# Substitutions in an antibody Fv against a putative ribosomal subunit interface protein

The target was a putative ribosomal subunit interface protein from Sutterellaceae.

Target sequence (residues cited without a prefix): MPLQIVFHGINRSPAVETAVQKEVEGLKRFDNQLGPCKVTVTQEGHQTIGAFTVQVTLTASGHEVVVSRSNMDVMAAINEVFDVVRRSVKEEADKRRHH

Starting Fv (heavy chain H:, light chain L:, each numbered sequentially): VH: QVQLVQSGAEVKKPGASVKVSCKGSGYTFTELAIHWVRQAPGQRLEWIGEILPKYGISKYNQKFKGRVTLTVDISASTAYMELSSLRSEDTAVYYCARDEKYGGRIIGPGIWGQGTLVTVSS VL: DVVMTQSPLSLPVTPGEPASISCRSSQSLVDSNGKTYLNWYLQKPGQSPQLLIYGVSNRFSGVPDRFSGSGSGTDFTLKISRVEAEDVGVYYCMQLLYPDITFGQGTKVEIK

Here is the predicted structure of the unmutated complex.
Amino acid sequence: MPLQIVFHGINRSPAVETAVQKEVEGLKRFDNQLGPCKVTVTQEGHQTIGAFTVQVTLTASGHEVVVSRSNMDVMAAINEVFDVVRRSVKEEADKRRHH
Amino acid sequence: QVQLVQSGAEVKKPGASVKVSCKGSGYTFTELAIHWVRQAPGQRLEWIGEILPKYGISKYNQKFKGRVTLTVDISASTAYMELSSLRSEDTAVYYCARDEKYGGRIIGPGIWGQGTLVTVSS
Amino acid sequence: DVVMTQSPLSLPVTPGEPASISCRSSQSLVDSNGKTYLNWYLQKPGQSPQLLIYGVSNRFSGVPDRFSGSGSGTDFTLKISRVEAEDVGVYYCMQLLYPDITFGQGTKVEIK
């Protein structure tokens, strides 16, 4: 599964990249047919330590999953968005199995 | 008591680099961003960029992108600004400034270092 | 970049009298939640800048109540109700909504 991480309005951060890579790797245990994943990390304006928006786009079981979460702490935003992504991936896999 | 203490004055030739340090004390260094601002003689304040030490997340003024690097050493509670390819118009006093938080919100730079004069001359 | 324009650039005052400084931004400083991102700083002779007012009208800790800020959108005012000798220096407005933080030209307040 290809992973693209994009930083918008801030410079690349290895700590953020590592956290995202770990979360994406964890998704593979729920579905072996995941499509390309794009994660965008955005901070606009100068609300220093301000809200970070993390958006995840991927295809799971033939359906596009797009989830976005914002938090004042970038690591919290990552955790929150991937909590939702994991549930969505699992729900799409369960629907395929139950139908 | 919260303090930001900067390194001493520097004299550089055009084309060189300078690295200014800013040591924070009296607060949890990782939790608040450090801004860098300069003031050329007789000129207004000019924002260079900011860095959040906790995650190494930084933003640069587009004017300085490609010449400026902001870094931190968390174990030393010290922020650094490095400016490369120096020109005479880079002669200025360079300040570090820490964000203030009030009521759970960041309100911008509030505690400032004493300033570091960087002179670029041939 | 958002241009911050101050007037006047030089303001001689008599101690005990009021002073007023105008700041205009080239773009609105109000975000989508209605918050306004305009601060005022004082740089006394030979010193680093110090924060006076944040968010248009809020005095920072330790700032005397003779300083007040007002305004909205693009037009802002700092007032000193009775100027004291210690108030001399250069006053700057600053916006921090847009990606590159920008300052006004400064207003030099001095005793005449």

All complexes were modelled, and all binding outcomes were predicted from them rather than measured.

## 1. H:D99→N

Put simply, H:D99→N left predicted binding about as tight as in the starting design, which remained the baseline. The CDR-H3 aspartate had rested against target T48. Asparagine found no lasting partner, although H:I106 gained contact with Q47.

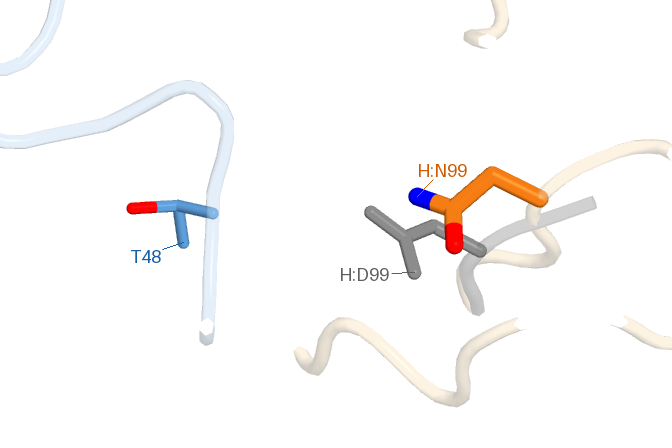
H:D99→N beside T48, with the old side chain gray, the new one orange and the target blue. The close-ups each come from a single predicted structure, whose polar contacts are dashed; the text follows the consensus of the predictions, so the two can differ.

## 2. H:I57→T/L:D31→L/L:Y37→T

With H:I57→T/L:D31→L/L:Y37→T, interaction was predicted to be disfavoured, and no reliable pose emerged. H:I57 in CDR-H2 had nestled among target I10, V16, F52 and V74, whereas neither light-chain residue had a stable contact. A smaller, polar threonine probably suited that hydrophobic patch poorly, though it was not tested alone.

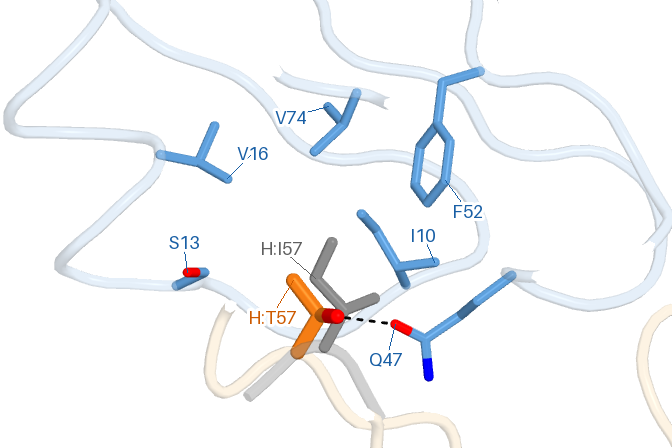
H:I57→T with target I10, V16, F52 and V74.

## 3. H:L52→V

Computed binding strength for H:L52→V seemed lower than for the baseline, and the mutant could not be placed confidently. The leucine had no persistent target contact, so contacts did not explain the loss. It may have supported the shape of CDR-H2.

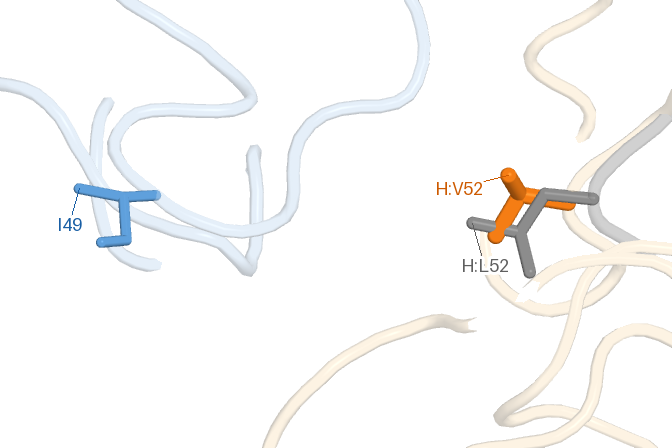
H:L52→V with target I49.

## 4. H:L52→I/L:L97→W/L:P99→Q

H:L52→I/L:L97→W/L:P99→Q was predicted to loosen binding, and the pose was uncertain. In CDR-L3, L:L97 had grazed target G45, H46 and Q47, and L:P99 had grazed G45. Tryptophan's bulk, the loss of proline's rigidity or the change at H:L52 could each have been responsible.

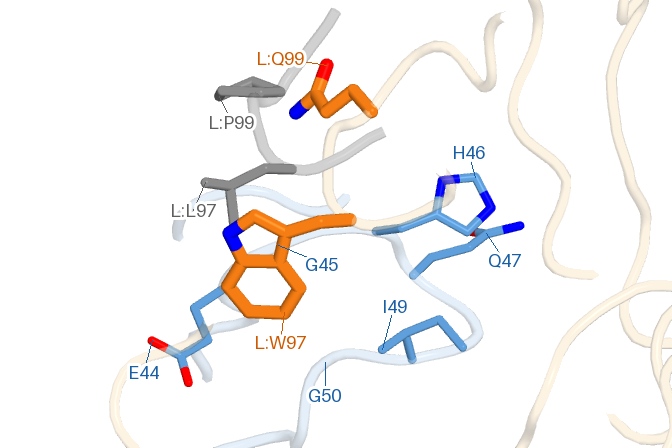
L:L97→W/L:P99→Q with target G45, H46, Q47 and their neighbours.

## 5. L:D100→G

In the L:D100→G mutant, modelled interaction was disfavoured, with no dependable pose. The aspartate had lacked a steady target partner, suggesting an indirect cause, perhaps greater flexibility in CDR-L3.

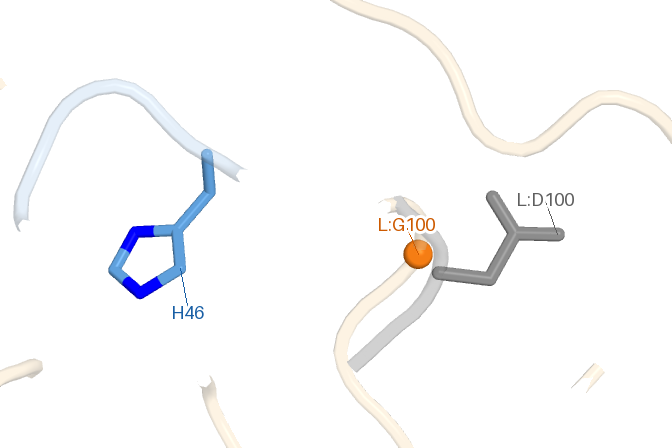
L:D100→G with target H46.

## 6. H:L52→I/L:L96→I/L:L97→S

Predicted affinity for H:L52→I/L:L96→I/L:L97→S fell below the baseline, and the binding geometry was unresolved. Both light-chain leucines had brushed target H46 and Q47. As in mutants 3 and 4, H:L52 became β-branched, a possible shared liability.

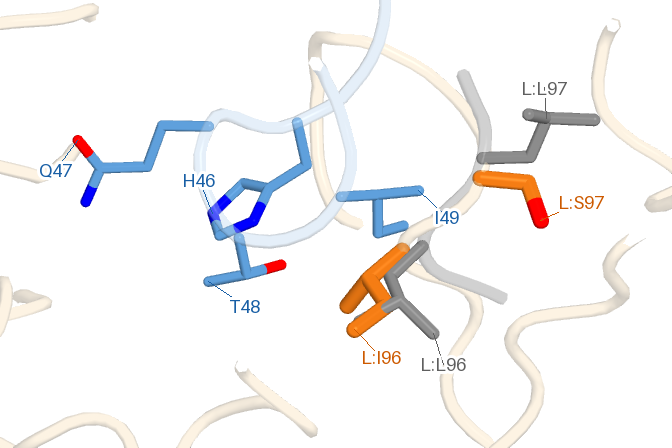
L:L96→I/L:L97→S with target H46 through I49.

## 7. H:I106→Y/L:D31→T/L:L96→F

H:I106→Y/L:D31→T/L:L96→F was expected to hold the target about as tightly as before. H:Y106 kept the isoleucine's contact with target T48 but lost I49, while L:F96 turned a glancing approach to H46 into packing. L:T31, like the aspartate, had no regular partner. Gain and loss may have cancelled, and the baseline stood.

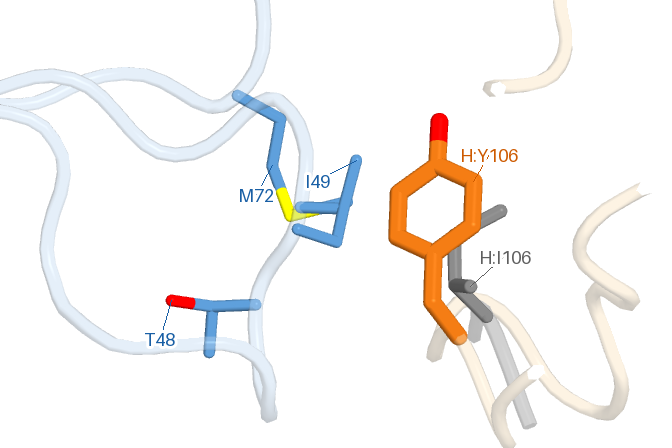
H:I106→Y with target T48, I49 and M72.

## 8. H:D99→N/H:G103→D/H:G108→S

With H:D99→N/H:G103→D/H:G108→S, predicted interaction was strongly favoured, and this mutant became the baseline. H:N99 exchanged the aspartate's T48 contact for a hydrogen bond to target Q47. The backbones of H:E31 and H:A33 also bonded to Q47, and H:I106 shifted onto it from T48.

Neither glycine had steadily engaged the target; H:D103 did not either, and H:S108 only skimmed T48. Because H:D99→N alone had been neutral, replacing one or both glycines probably mattered, perhaps by shaping CDR-H3 to receive the glutamine.

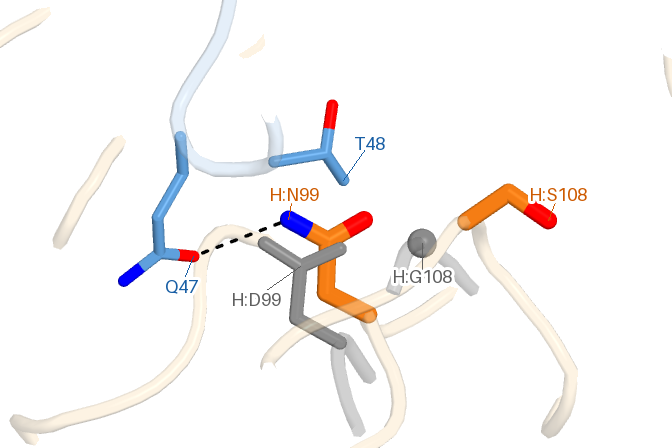
H:D99→N/H:G108→S with target Q47 and T48.

## 9. L:I101→Y

Modelled binding strength for L:I101→Y seemed far lower than for the new baseline, and no trustworthy pose remained. The isoleucine had lain against target H46, where a larger aromatic ring probably did not fit.

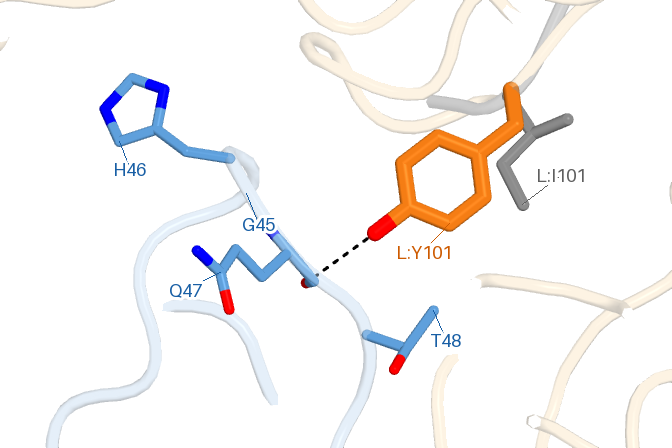
L:I101→Y with target G45 through T48.

## 10. H:S58→T/L:Y98→H/L:P99→A

In short, H:S58→T/L:Y98→H/L:P99→A weakened predicted binding. H:T58 retained serine's hydrogen bonds to target N11, and L:H98 retained the backbone bond to H46. L:A99, however, lost proline's backbone bond to H46, suggesting a shift in CDR-L3. A new bond from H:K59 to the G9 backbone did not compensate.

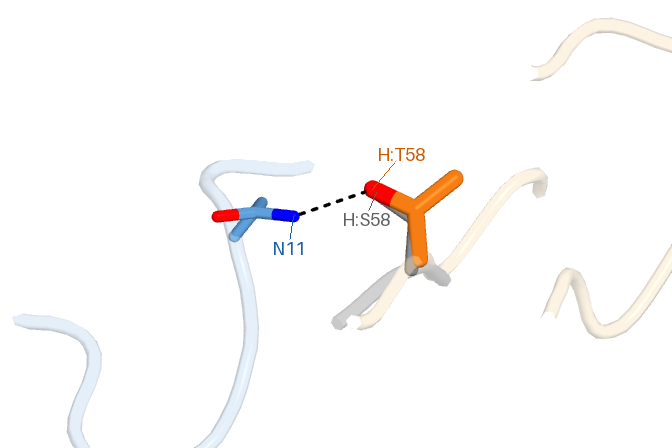
H:S58→T with target N11.

## 11. H:A33→Q/H:I107→R/L:L96→S

With H:A33→Q/H:I107→R/L:L96→S, computed interaction was strongly disfavoured, and the complex could not be modelled with confidence. The H:A33 backbone had bonded to target Q47, L:L96 had packed against T48, and H:I107 had lightly touched T48. Making all three nonpolar side chains polar or charged plausibly disrupted the seat for this target loop.

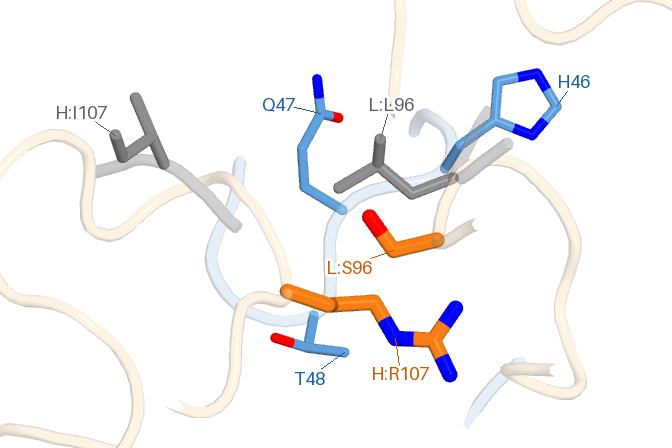
L:L96→S/H:I107→R with target H46, Q47 and T48.

## 12. L:Y37→D

Predicted binding strength for L:Y37→D was lower than for the baseline. Both residues contacted target I49, and the mutant even added packing by H:K59 and H:I106. A small carboxylate was presumably a poorer partner for isoleucine than a broad aromatic face.

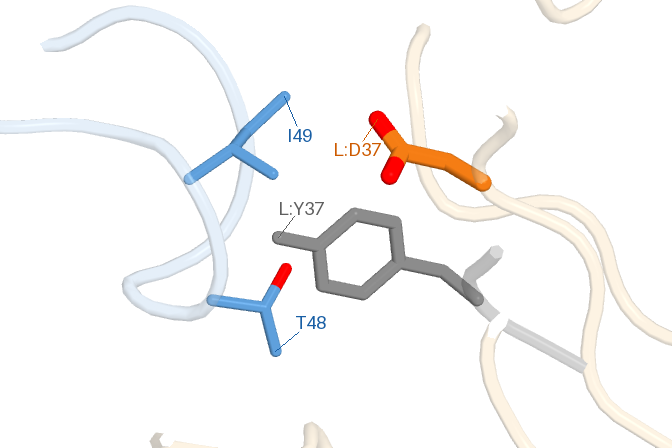
L:Y37→D with target T48 and I49.

## 13. H:I106→K

H:I106→K made the modelled Fv stick less tightly. Lysine lay against target T48 instead of Q47, the backbone bonds from H:E31 and H:A33 to Q47 disappeared, and H:K59 lost its bond to Q43. Nonpolar packing here had apparently helped hold Q47 in place.

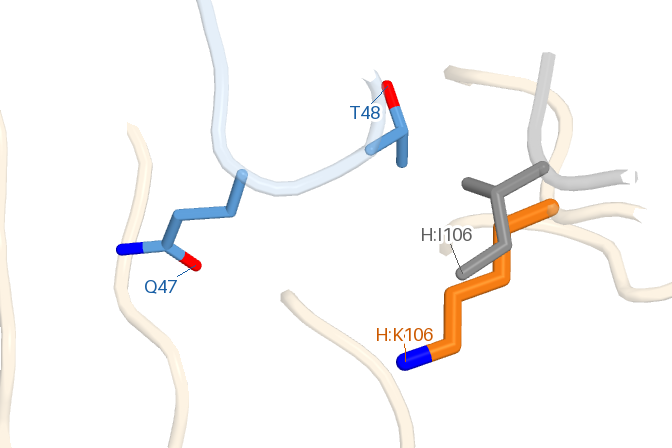
H:I106→K with target Q47 and T48.

## 14. L:D31→Y

With L:D31→Y, interaction was predicted to be favoured, and the substitution joined the baseline. Aspartate had only grazed target I49, whereas tyrosine packed against it and hydrogen-bonded to E44. Its ring and hydroxyl seemed to match this mixed surface, and removing a negative charge near E44 may also have helped. Elsewhere, H:K59 gained a bond to the G9 backbone and H:I106 regained T48.

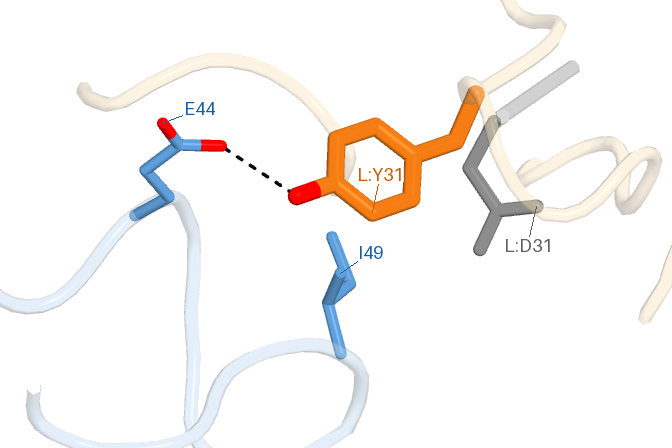
L:D31→Y with target E44 and I49.

## 15. H:K59→H

Computed affinity for H:K59→H was far below the baseline. Lysine had hydrogen-bonded to target Q43 and the backbones of G9 and G45 while leaning on I10. Histidine kept only the G9 bond, probably lacking the reach and charged tip needed to bridge both target segments.

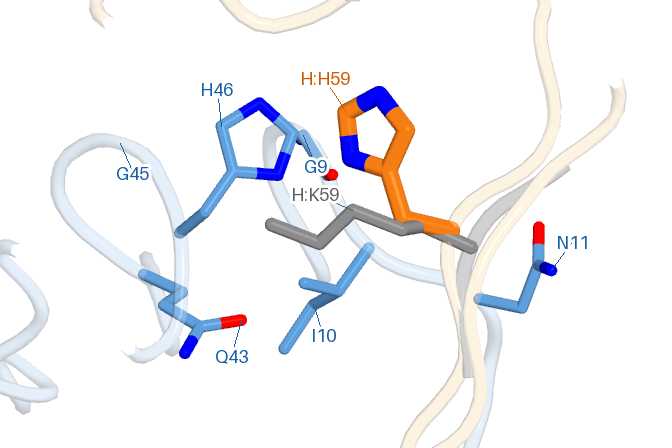
H:K59→H with target G9, I10, Q43 and G45.

## 16. H:S58→T/H:S108→G/L:P99→V

Put simply, H:S58→T/H:S108→G/L:P99→V made predicted binding much weaker. All three positions kept their respective contacts with target N11, T48 and H46, while H:I57 lost V74 and L:Y37 gained T48. These modest changes hardly explained so large a drop, although restoring glycine may have loosened CDR-H3.

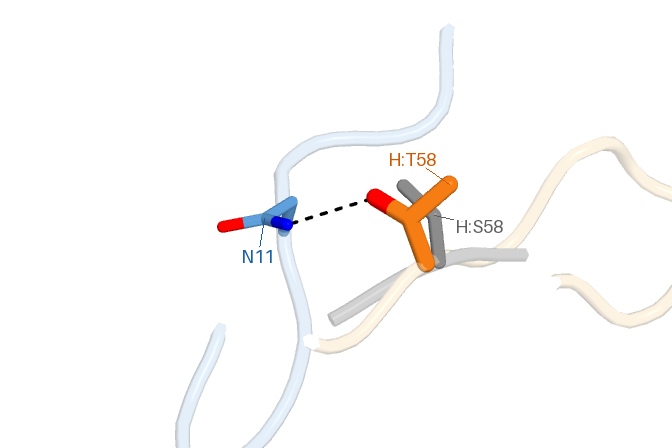
H:S58→T beside target N11.

## 17. H:E50→D/H:S108→T/L:Y37→D

With H:E50→D/H:S108→T/L:Y37→D, modelled interaction was heavily disfavoured. The shorter H:D50 still hydrogen-bonded to target H46 but no longer packed against it. H:T108 skimmed T48 as serine had, and H:I106 lost that residue. L:D37 kept I49 and added a bond to T48, yet this substitution had already been unfavourable alone. The cost may have been shared, and new packing elsewhere did not offset it.

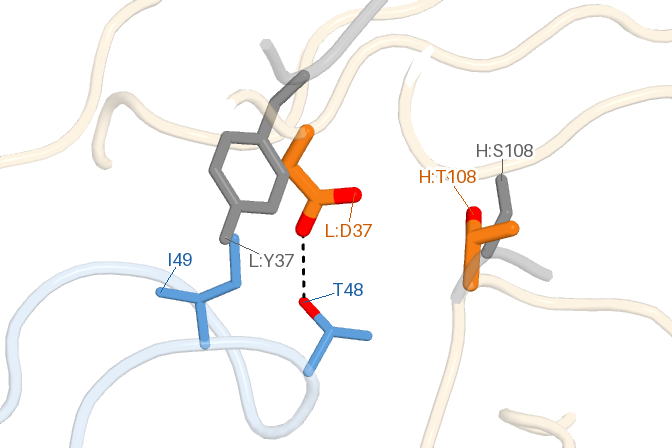
L:Y37→D/H:S108→T with target T48 and I49.

## 18. H:S58→T/H:N99→P/L:Y37→I

Expected binding strength for H:S58→T/H:N99→P/L:Y37→I was lower than for the baseline. H:T58 preserved the bonds to target N11, and L:I37 the contact with I49. Proline, which cannot donate a hydrogen bond, lost asparagine's bond to Q47, a likely contributor. H:K59 also released the G9 backbone, while L:L96 gained H46.

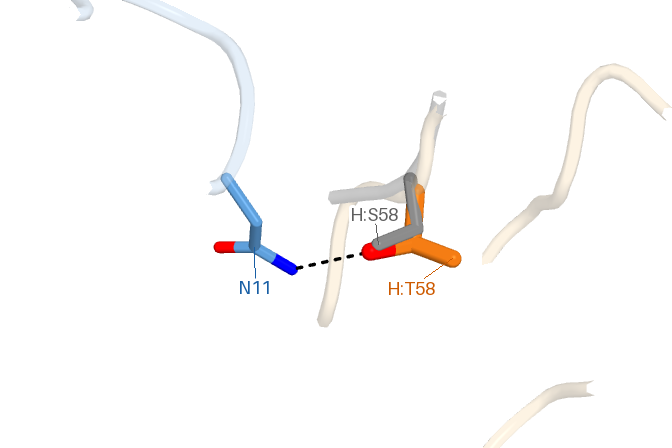
H:S58→T alongside target N11.

## The final design

The best design was mutant 14, carrying H:D99→N/H:G103→D/H:G108→S/L:D31→Y. It was predicted to bind far better than the starting Fv, with moderate confidence in the modelled interface.

Final Fv: VH: QVQLVQSGAEVKKPGASVKVSCKGSGYTFTELAIHWVRQAPGQRLEWIGEILPKYGISKYNQKFKGRVTLTVDISASTAYMELSSLRSEDTAVYYCARNEKYDGRIISPGIWGQGTLVTVSS VL: DVVMTQSPLSLPVTPGEPASISCRSSQSLVYSNGKTYLNWYLQKPGQSPQLLIYGVSNRFSGVPDRFSGSGSGTDFTLKISRVEAEDVGVYYCMQLLYPDITFGQGTKVEIK

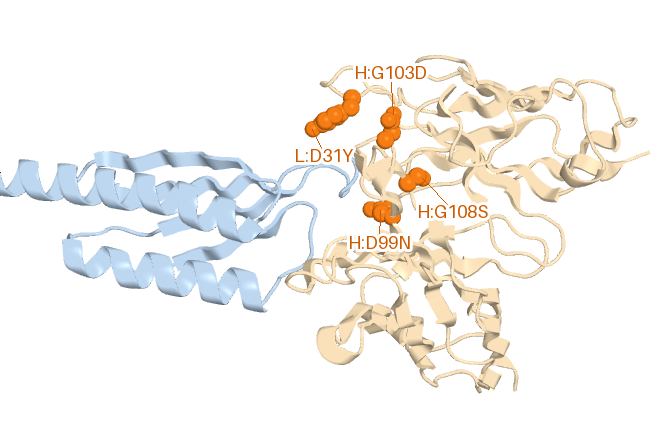
The final complex, with the target pale blue, the Fv pale orange and the substituted side chains as orange spheres.

## What the target wanted

The predictions favoured a CDR-H2 anchor with hydrophobic H:I57 against target I10, F52 and V74, and long, cationic H:K59 bridging G9, Q43 and G45. H:S58 hydrogen-bonded to N11. The H:K54 salt bridge to D73 and the H:Y55 ring against V74 and M75 completed the anchor, though neither residue was varied.

They also favoured enclosing the target loop from E44 to I49. H46 sat against H:E50 and aliphatic L:I101, with backbone bonds from CDR-L3. Q47 was held by the H:N99 amide, the CDR-H1 backbone and nonpolar H:I106, an arrangement that appeared when H:N99 was joined by H:D103 and H:S108. Tyrosines L:Y31 and L:Y37 covered I49, the former also reaching E44.

Single substitutions argued against lysine at H:I106, aspartate at L:Y37, histidine at H:K59 and a bulky ring at L:I101. Even H:L52 and L:D100, which lacked steady target contacts, were best left unchanged in these predictions.